A phenylalanine on a strand, set among other hydrophobic side chains, is the landmark of this site on the pyridoxamine 5'-phosphate oxidase-related FMN-binding protein from Ilyobacter. The binder is a helical minibinder of 94 residues. All structures and effects described here are predictions from a structural model, plausible but not verified by measurement.

Target sequence: MKSIKELKNLISKIGSKQLFAVLATSNKNQPYTSLVAFALTEDLKKLVFITPRDTRKFQYLSENNNVSLMIDNSENQKVDISKAVGITITGKSRDSSGEERENLLNLFITKHPQMNEFAFSKGCSVVSVDINRYDVVERFQNVSVLEFSKNS

Starting binder: SSEDLFFRDMSKVLIGESLRLLREGQPAKARRFLAIFFQAFAQDFGLTYDQLIERLRQFKAAAEQERARQPEAVTQLVAIVNDLIGEAKAARDS

In silico complex, binder last:
Amino acid sequence: MKSIKELKNLISKIGSKQLFAVLATSNKNQPYTSLVAFALTEDLKKLVFITPRDTRKFQYLSENNNVSLMIDNSENQKVDISKAVGITITGKSRDSSGEERENLLNLFITKHPQMNEFAFSKGCSVVSVDINRYDVVERFQNVSVLEFSKNS
Amino acid sequence: SSEDLFFRDMSKVLIGESLRLLREGQPAKARRFLAIFFQAFAQDFGLTYDQLIERLRQFKAAAEQERARQPEAVTQLVAIVNDLIGEAKAARDS
Repeated sequence: MKSIKELKNLISKIGSKQLFAVLATSNKNQPYTSLVAFALTEDLKKLVFITPRDTRKFQYLSENNNVSLMIDNSENQKVDISKAVGITITGKSRDSSGEERENLLNLFITKHPQMNEFAFSKGCSVVSVDINRYDVVERFQNVSVLEFSKNS
Repeated sequence: SSEDLFFRDMSKVLIGESLRLLREGQPAKARRFLAIFFQAFAQDFGLTYDQLIERLRQFKAAAEQERARQPEAVTQLVAIVNDLIGEAKAARDS
């Protein structure tokens, strides 16, 4: 059974190696999924992704800020189910601004340096997800939960 | 446009990842990865099939710029993209 420190290290390792997440948003109780490049903050309390505002995902985020994201570690090899890890991230989105926006943008560019011109373009939102919870599934359905107190 | 910049910059990332998977002997994974991306991209930006086909052709042209460095991997990547173009044309025409 993993300690909190071990669980945070696993999440951080997978989150730093994976480039994309599946983002789940809502449109009036209808789920919609899309693909986003993302980065996690070092304290694991926030996720950033950047999207043009003229996308379906951004329109849905503007109407409902409850989101979920899914990442996994199935990158490079034939699947060994005993080593497979999936992570569900649950939180609330915000269109970031000011100093927070600049910090998150720099975090994103550090992980995704090839997306620099897109990330600085005028039509983009730097979306912050305040993370409530990680659900980590590994090794034949072992489930671990990292949950932050709801507080703002 | 922010769509054009997104696609150009994201294409660089996708080409790099796809070529890595191909060099590592994982062509099915590379194909699935690209199919999912282009479907999601088309859906999210509301592209017609003709617009999707044009974006796939742009991606292929960008991938060709890696050929001198990785000729066999680029040959495989181009074949994957041609298959996706064929699927998009078939869906458009049905």

That phenylalanine is the target's F20, and the starting binder surrounds it with M10, V13 and L14 from helix 1 and F33 from helix 2. The early turns of helix 1 lie along target Q114, M115, E117 and F118, while helix 2 crosses target L35 and reaches Y32, T55, R56 and K57. Each round makes a mutation in the template, meaning the best design so far, and is judged against it.

Round 1 makes G16Q in helix 1, where the glycine has no stable contact with the target. G16Q is predicted to be binding-neutral. The glutamine finds no partner either, and the template stays as it is.

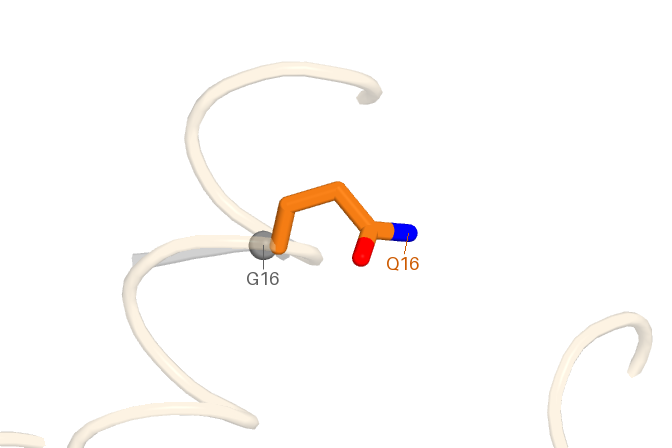
Close-up of G16Q, with the old side chain gray and the new one orange; target residues, blue in these views, are too distant to be drawn here. Only one of the repeated predictions is pictured each time, with dashes for its possible hydrogen bonds; only those that persist from model to model count as bonds in the text.

Round 2 tries E72D in helix 4 of the binder, at a glutamate that does not engage the target. The predicted affinity class for E72D is unaltered. Aspartate keeps the charge and is likewise out of contact, so the interface probably sees no difference.

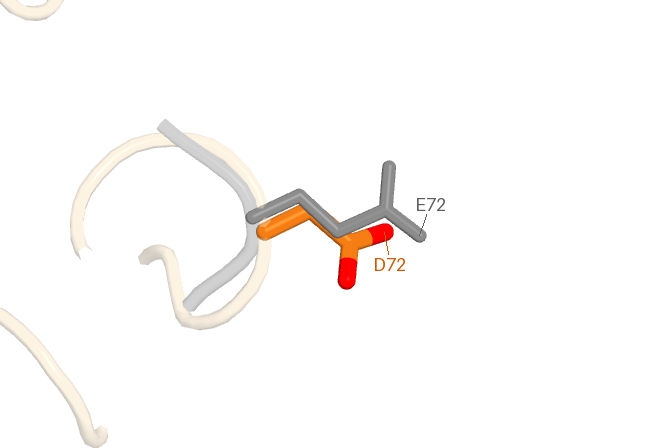
Close-up of E72D, with no target residue near enough to draw.

Round 3 makes A40S in helix 2, where the alanine rests against target L35. For this variant, modelled affinity is increased relative to the template, and A40S is carried forward. The serine forms a hydrogen bond to the backbone of L35. A small hydroxyl likely suits this spot because it can pair with the strand's exposed backbone while adding little bulk.

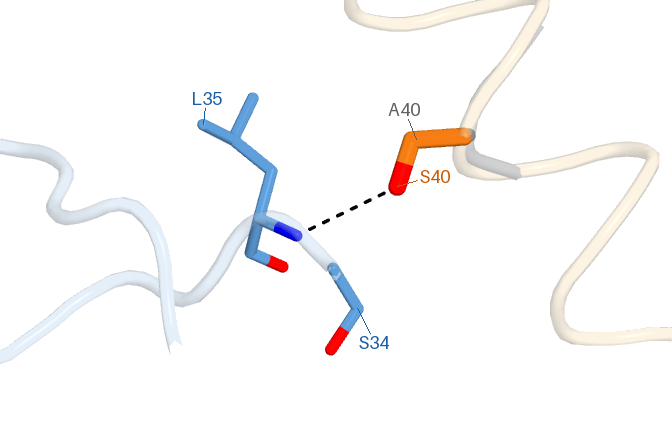
A40S beside target S34 and L35.

Round 4 tries M10F in helix 1, replacing a methionine that touches target F20 and M115. M10F is computed to be binding-neutral and is not kept. The ring holds those contacts and adds target A37 and F118, but binder F6 loses touch with M115. The hydrophobic patch seems to accept either side chain, with the larger one perhaps gaining at its neighbour's expense.

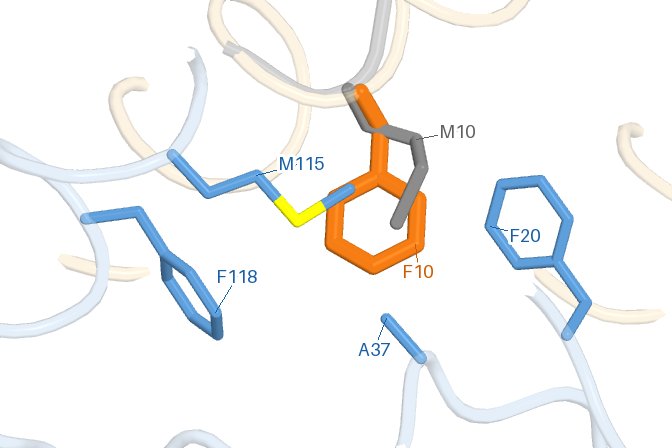
M10F among target F20, A37, M115 and F118.

Round 5 makes F37R in helix 2, where the phenylalanine lies against target L35. The predicted affinity class for F37R is compromised, so F37 stays. Arginine still reaches L35, but binder D44 loses its hydrogen bonds to the backbone of target R56 and K57, and binder K29 loses its bond to the backbone of target S74. A charge is probably a poor match for the leucine, and accommodating it may shift the helix.

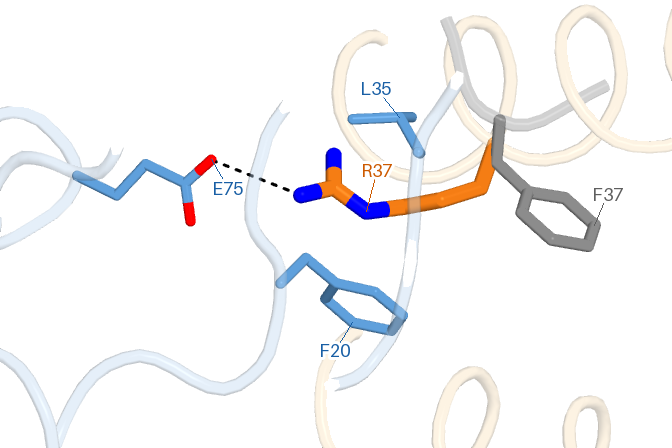
F37R with target F20, L35 and E75.

Round 6 tries Q51E in helix 3, at a glutamine with no lasting target contact. The variant's expected affinity matches the template's, and it is set aside. The glutamate also makes no contact, so its charge is presumably too remote to matter.

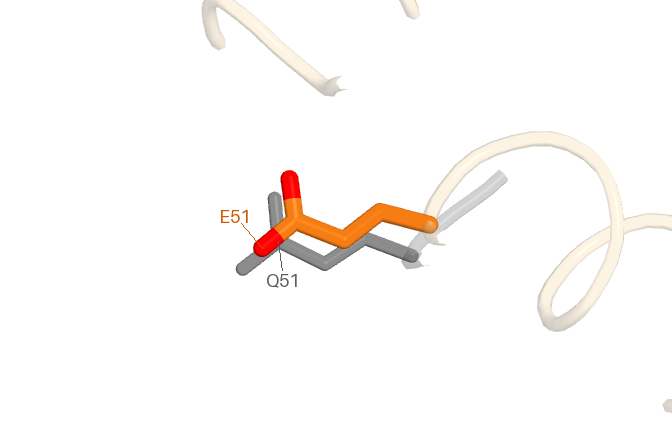
Close-up of Q51E, with no target residue within drawing range.

Round 7 makes K29E in helix 2. In the current template, this lysine donates a hydrogen bond to the backbone of target S74. K29E is binding-neutral in the prediction and is not adopted. Glutamate only grazes S74, which suggests that this hydrogen bond contributes little by itself.

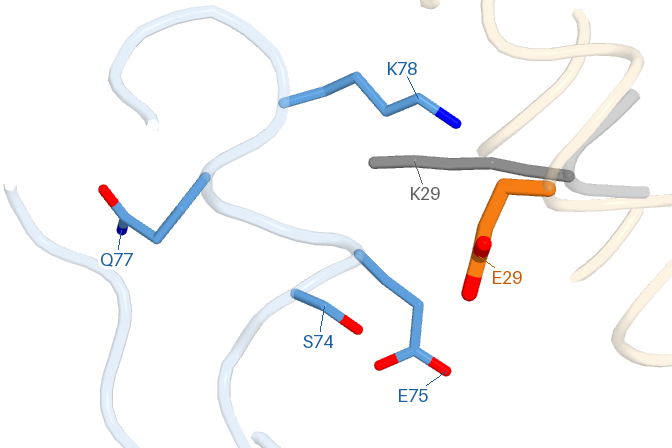
K29E near target S74, E75, Q77 and K78.

Round 8 tries K29D, replacing the same lysine bonded to target S74. The computed affinity class for K29D is unaltered, and the lysine remains. The shorter aspartate makes no persistent contact at all, again implying that this template depends little on position 29.

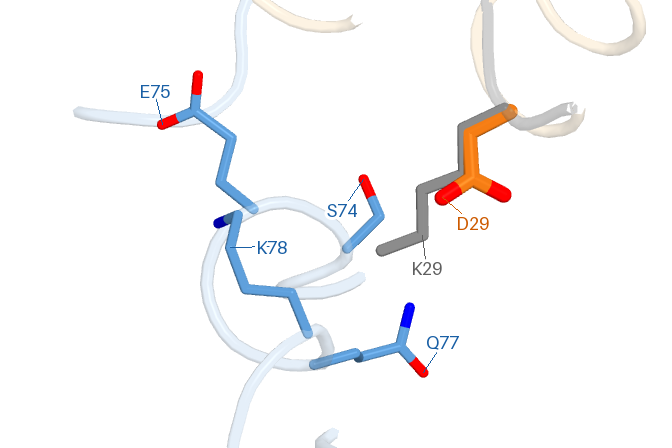
K29D near target S74, E75, Q77 and K78.

Round 9 makes S2N at the start of helix 1, where the serine touches target P52 and hydrogen-bonds to the backbone of K122. Predicted affinity is greatly increased relative to the template, and S2N joins A40S.

The asparagine only brushes target F118, S121 and G123, so its own contacts do not explain the gain. Elsewhere, binder E17 picks up target F20, and binder Q26 bonds to the backbone of target S74 in place of K29. Binder S40 and D44 each give up a hydrogen bond, to the backbone of target L35 and R56 respectively. Such scattered changes may mean that the whole binder settles a little differently.

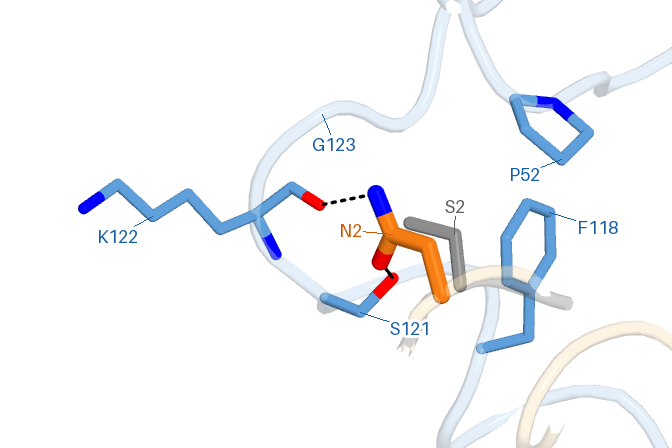
S2N with target P52, F118, S121, K122 and G123.

Round 10 tries V13A in helix 1, where the valine sits against target F20 and M115. V13A is modelled as binding-neutral and is not kept. Alanine still touches F20 and loses M115, while its backbone hydrogen-bonds to target Q114. The full bulk of valine appears to be dispensable here.

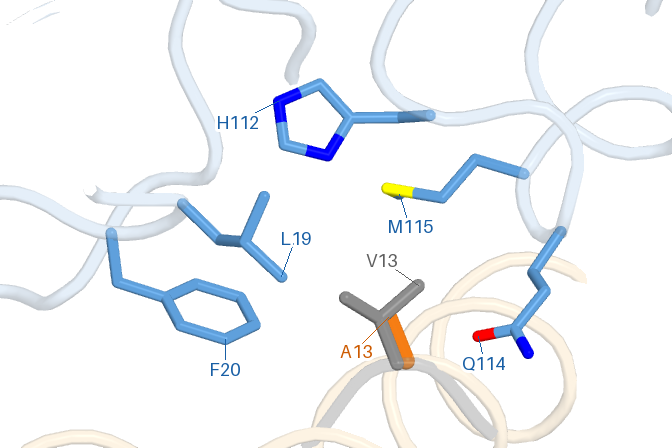
V13A among target L19, F20, H112, Q114 and M115.

Round 11 makes D44Q in helix 2. The aspartate hydrogen-bonds to target Y32 and the backbone of K57, pairs backbone to backbone with R56, touches T55 and forms a salt bridge with K57. The expected affinity class for D44Q is unaltered, and D44 stays. Glutamine lies against target P52, T55 and K57 without those polar bonds. They may bring little net benefit, as is common for surface groups that water can also satisfy.

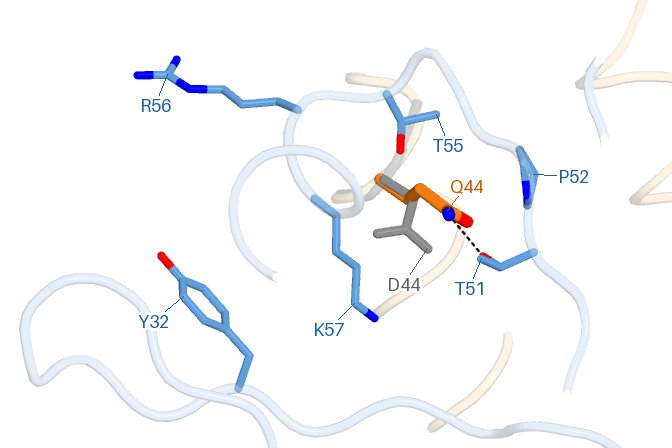
D44Q with target Y32, P52, T55, R56 and K57.

Round 12 tries K29F. In the template carrying S2N, the lysine hydrogen-bonds to target Q18, forms a salt bridge with target D72 and leans on S74. The variant's computed affinity is sharply decreased relative to the template, and it is dropped.

Phenylalanine keeps only the S74 contact, and binder K12, Q26 and F33 lose their packing against target Q114, S74 and F20 respectively. A bulky ring that cannot hydrogen-bond probably fits this polar spot badly. The neutral acidic mutations were smaller and polar, and were made before the lysine engaged Q18 and D72.

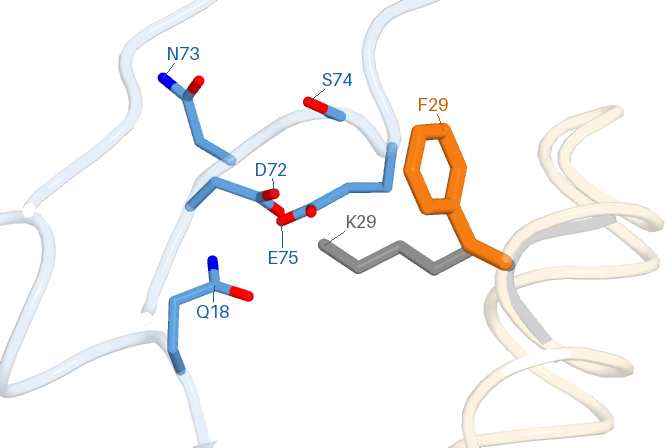
K29F beside target Q18, D72, N73, S74 and E75.

Round 13 makes E17M in helix 1, where the glutamate lies across target L19 and F20. E17M is a large predicted loss for binding and is discarded. Methionine keeps F20 but trades L19 for target E75, while binder Q26 comes away from target S74 and binder F6 from target P52. Despite its hydrophobic neighbours, this position may need a polar tip, though the contacts alone hardly account for so large a drop.

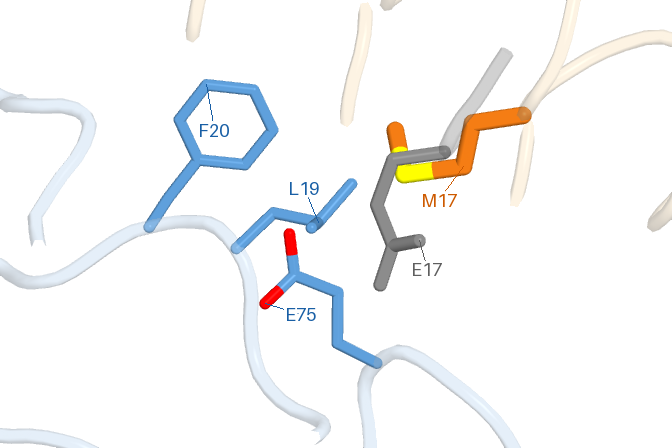
E17M with target L19, F20 and E75.

Round 14 tries S40W. The serine now touches target S34, and its backbone hydrogen-bonds to target Y32. The modelled affinity class for S40W is severely compromised, so serine is retained. Tryptophan spreads over target V22, T33, S34 and L35, but binder F6 loses target P52, E17 loses target F20, and Q26 loses its bond to target S74. Where alanine and serine both fit, the large ring likely acts as a wedge that loosens the rest of the interface.

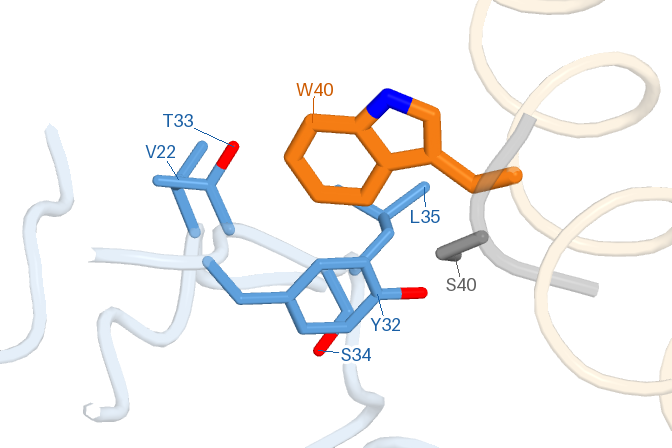
S40W against target V22, Y32, T33, S34 and L35.

Round 15 makes R8Y in helix 1, where the arginine forms a salt bridge with target E117. The variant's predicted affinity is level with the template's, and R8 stays. Tyrosine has no regular contact with the target, so the salt bridge seems to add little.

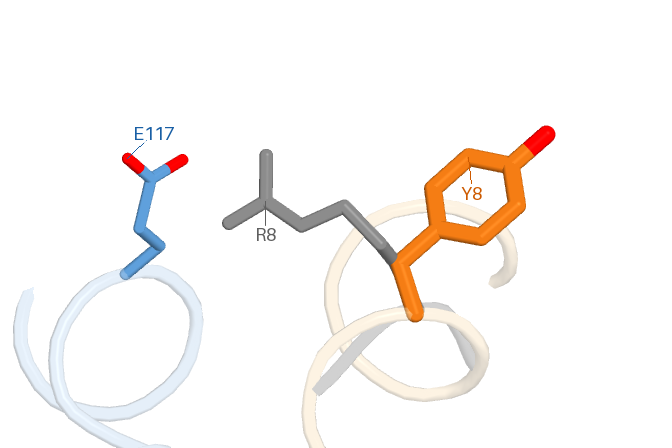
R8Y next to target E117.

Round 16 tries F33Y in helix 2, where the phenylalanine spans target F20 and L35. F33Y is a predicted gain for binding and enters the template. Tyrosine keeps the same partners, with no hydrogen bond evident for its hydroxyl. Nearby, binder Q26 moves from target S74 to E75, and binder K29 regains its bond to the S74 backbone. The hydroxyl may suit the border between the hydrophobic patch and the polar loop, helping these neighbours rearrange.

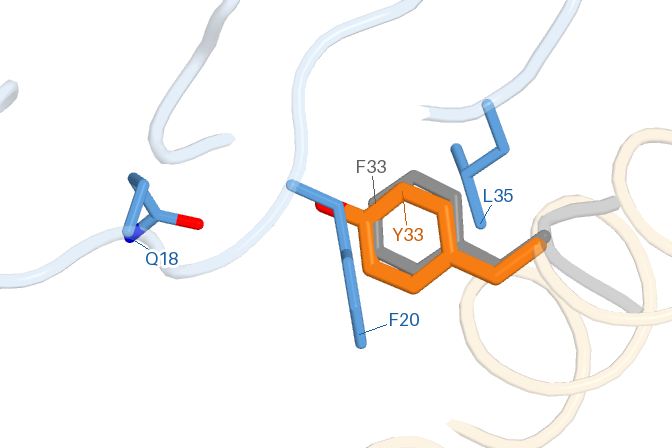
F33Y with target Q18, F20 and L35.

Round 17 makes K29R, replacing a lysine that hydrogen-bonds to target Q18 and the S74 backbone and pairs with the charge of target D72. The predicted affinity class for K29R is unaltered, and the lysine stays. Arginine keeps the hydrogen bonds, swaps the salt bridge for a bond to the D72 backbone, and lies along target N73, S74 and E75. A long, positive hydrogen-bond donor apparently serves even without that salt bridge.

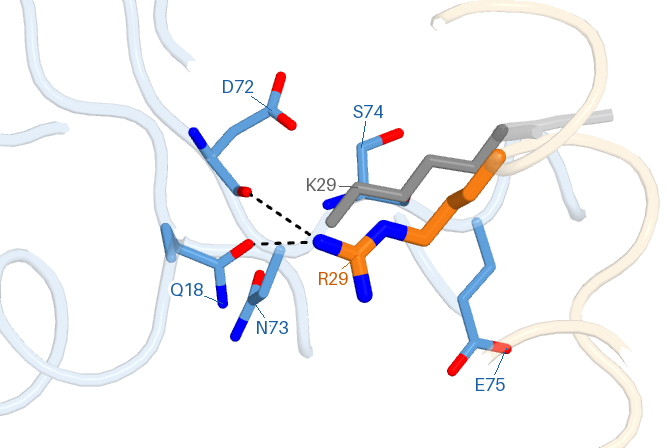
K29R beside target Q18, D72, N73, S74 and E75.

Round 18 tries E17D, at the glutamate resting on target L19 and F20. Modelled affinity for this variant matches the template's, so it is not taken up. Aspartate touches the same residues, although binder K29 loses its bond to the backbone of target S74. Set beside E17M, this suggests that keeping the acidic group or the L19 contact matters more than side-chain length.

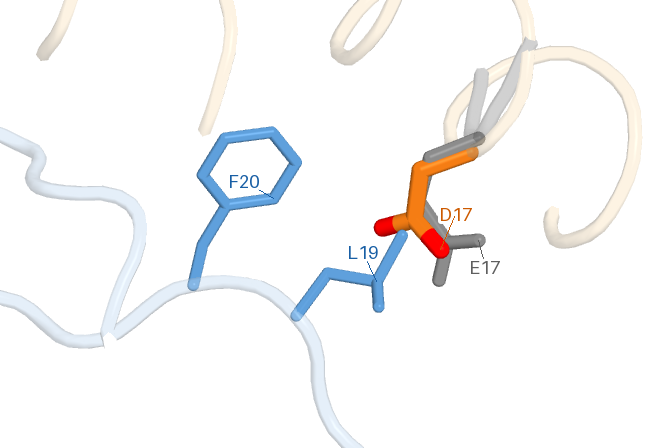
E17D with target L19 and F20.

The best design overall is S2N/F33Y/A40S. It is predicted to bind far better than the starting binder, and its interface is modelled with confidence.

Final binder: SNEDLFFRDMSKVLIGESLRLLREGQPAKARRYLAIFFQSFAQDFGLTYDQLIERLRQFKAAAEQERARQPEAVTQLVAIVNDLIGEAKAARDS

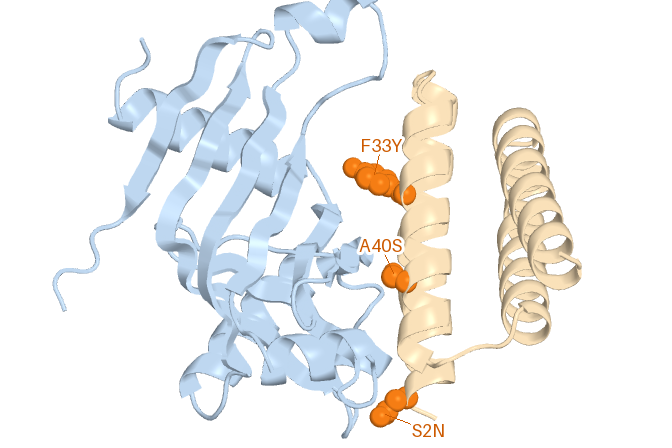
The whole final complex, with the target pale blue, the binder pale orange and the side chains of S2N/F33Y/A40S as orange spheres.

The predictions favor a binder that covers the target's hydrophobic patch with two helices. Binder M10, V13, L14 and Y33 gather around target F20, L5 and F6 cover target F118, and Y33, I36 and F37 cover target L35. Position 10 accepts methionine or phenylalanine, and position 13 valine or alanine. Tyrosine is preferred to phenylalanine at 33, and a small polar serine to alanine at 40. Asparagine is strongly preferred to serine at 2, for reasons the contacts leave open.

Around that core, the predictions favor polar side chains: an acid at binder position 17, and lysine or arginine at 29, facing target Q18 and D72 through S74. Binder D9 bonds to the backbone of target E117 and F118, though its importance is untested. The salt bridges from binder R8 and D44 can each be given up without evident cost, and the mutations tried away from the interface, at 16, 51 and 72, bring nothing. The changes to avoid, by these predictions, are a positive charge such as arginine at 37 and, above all, a bulky ring at 29 or 40 or methionine in place of the acid at 17.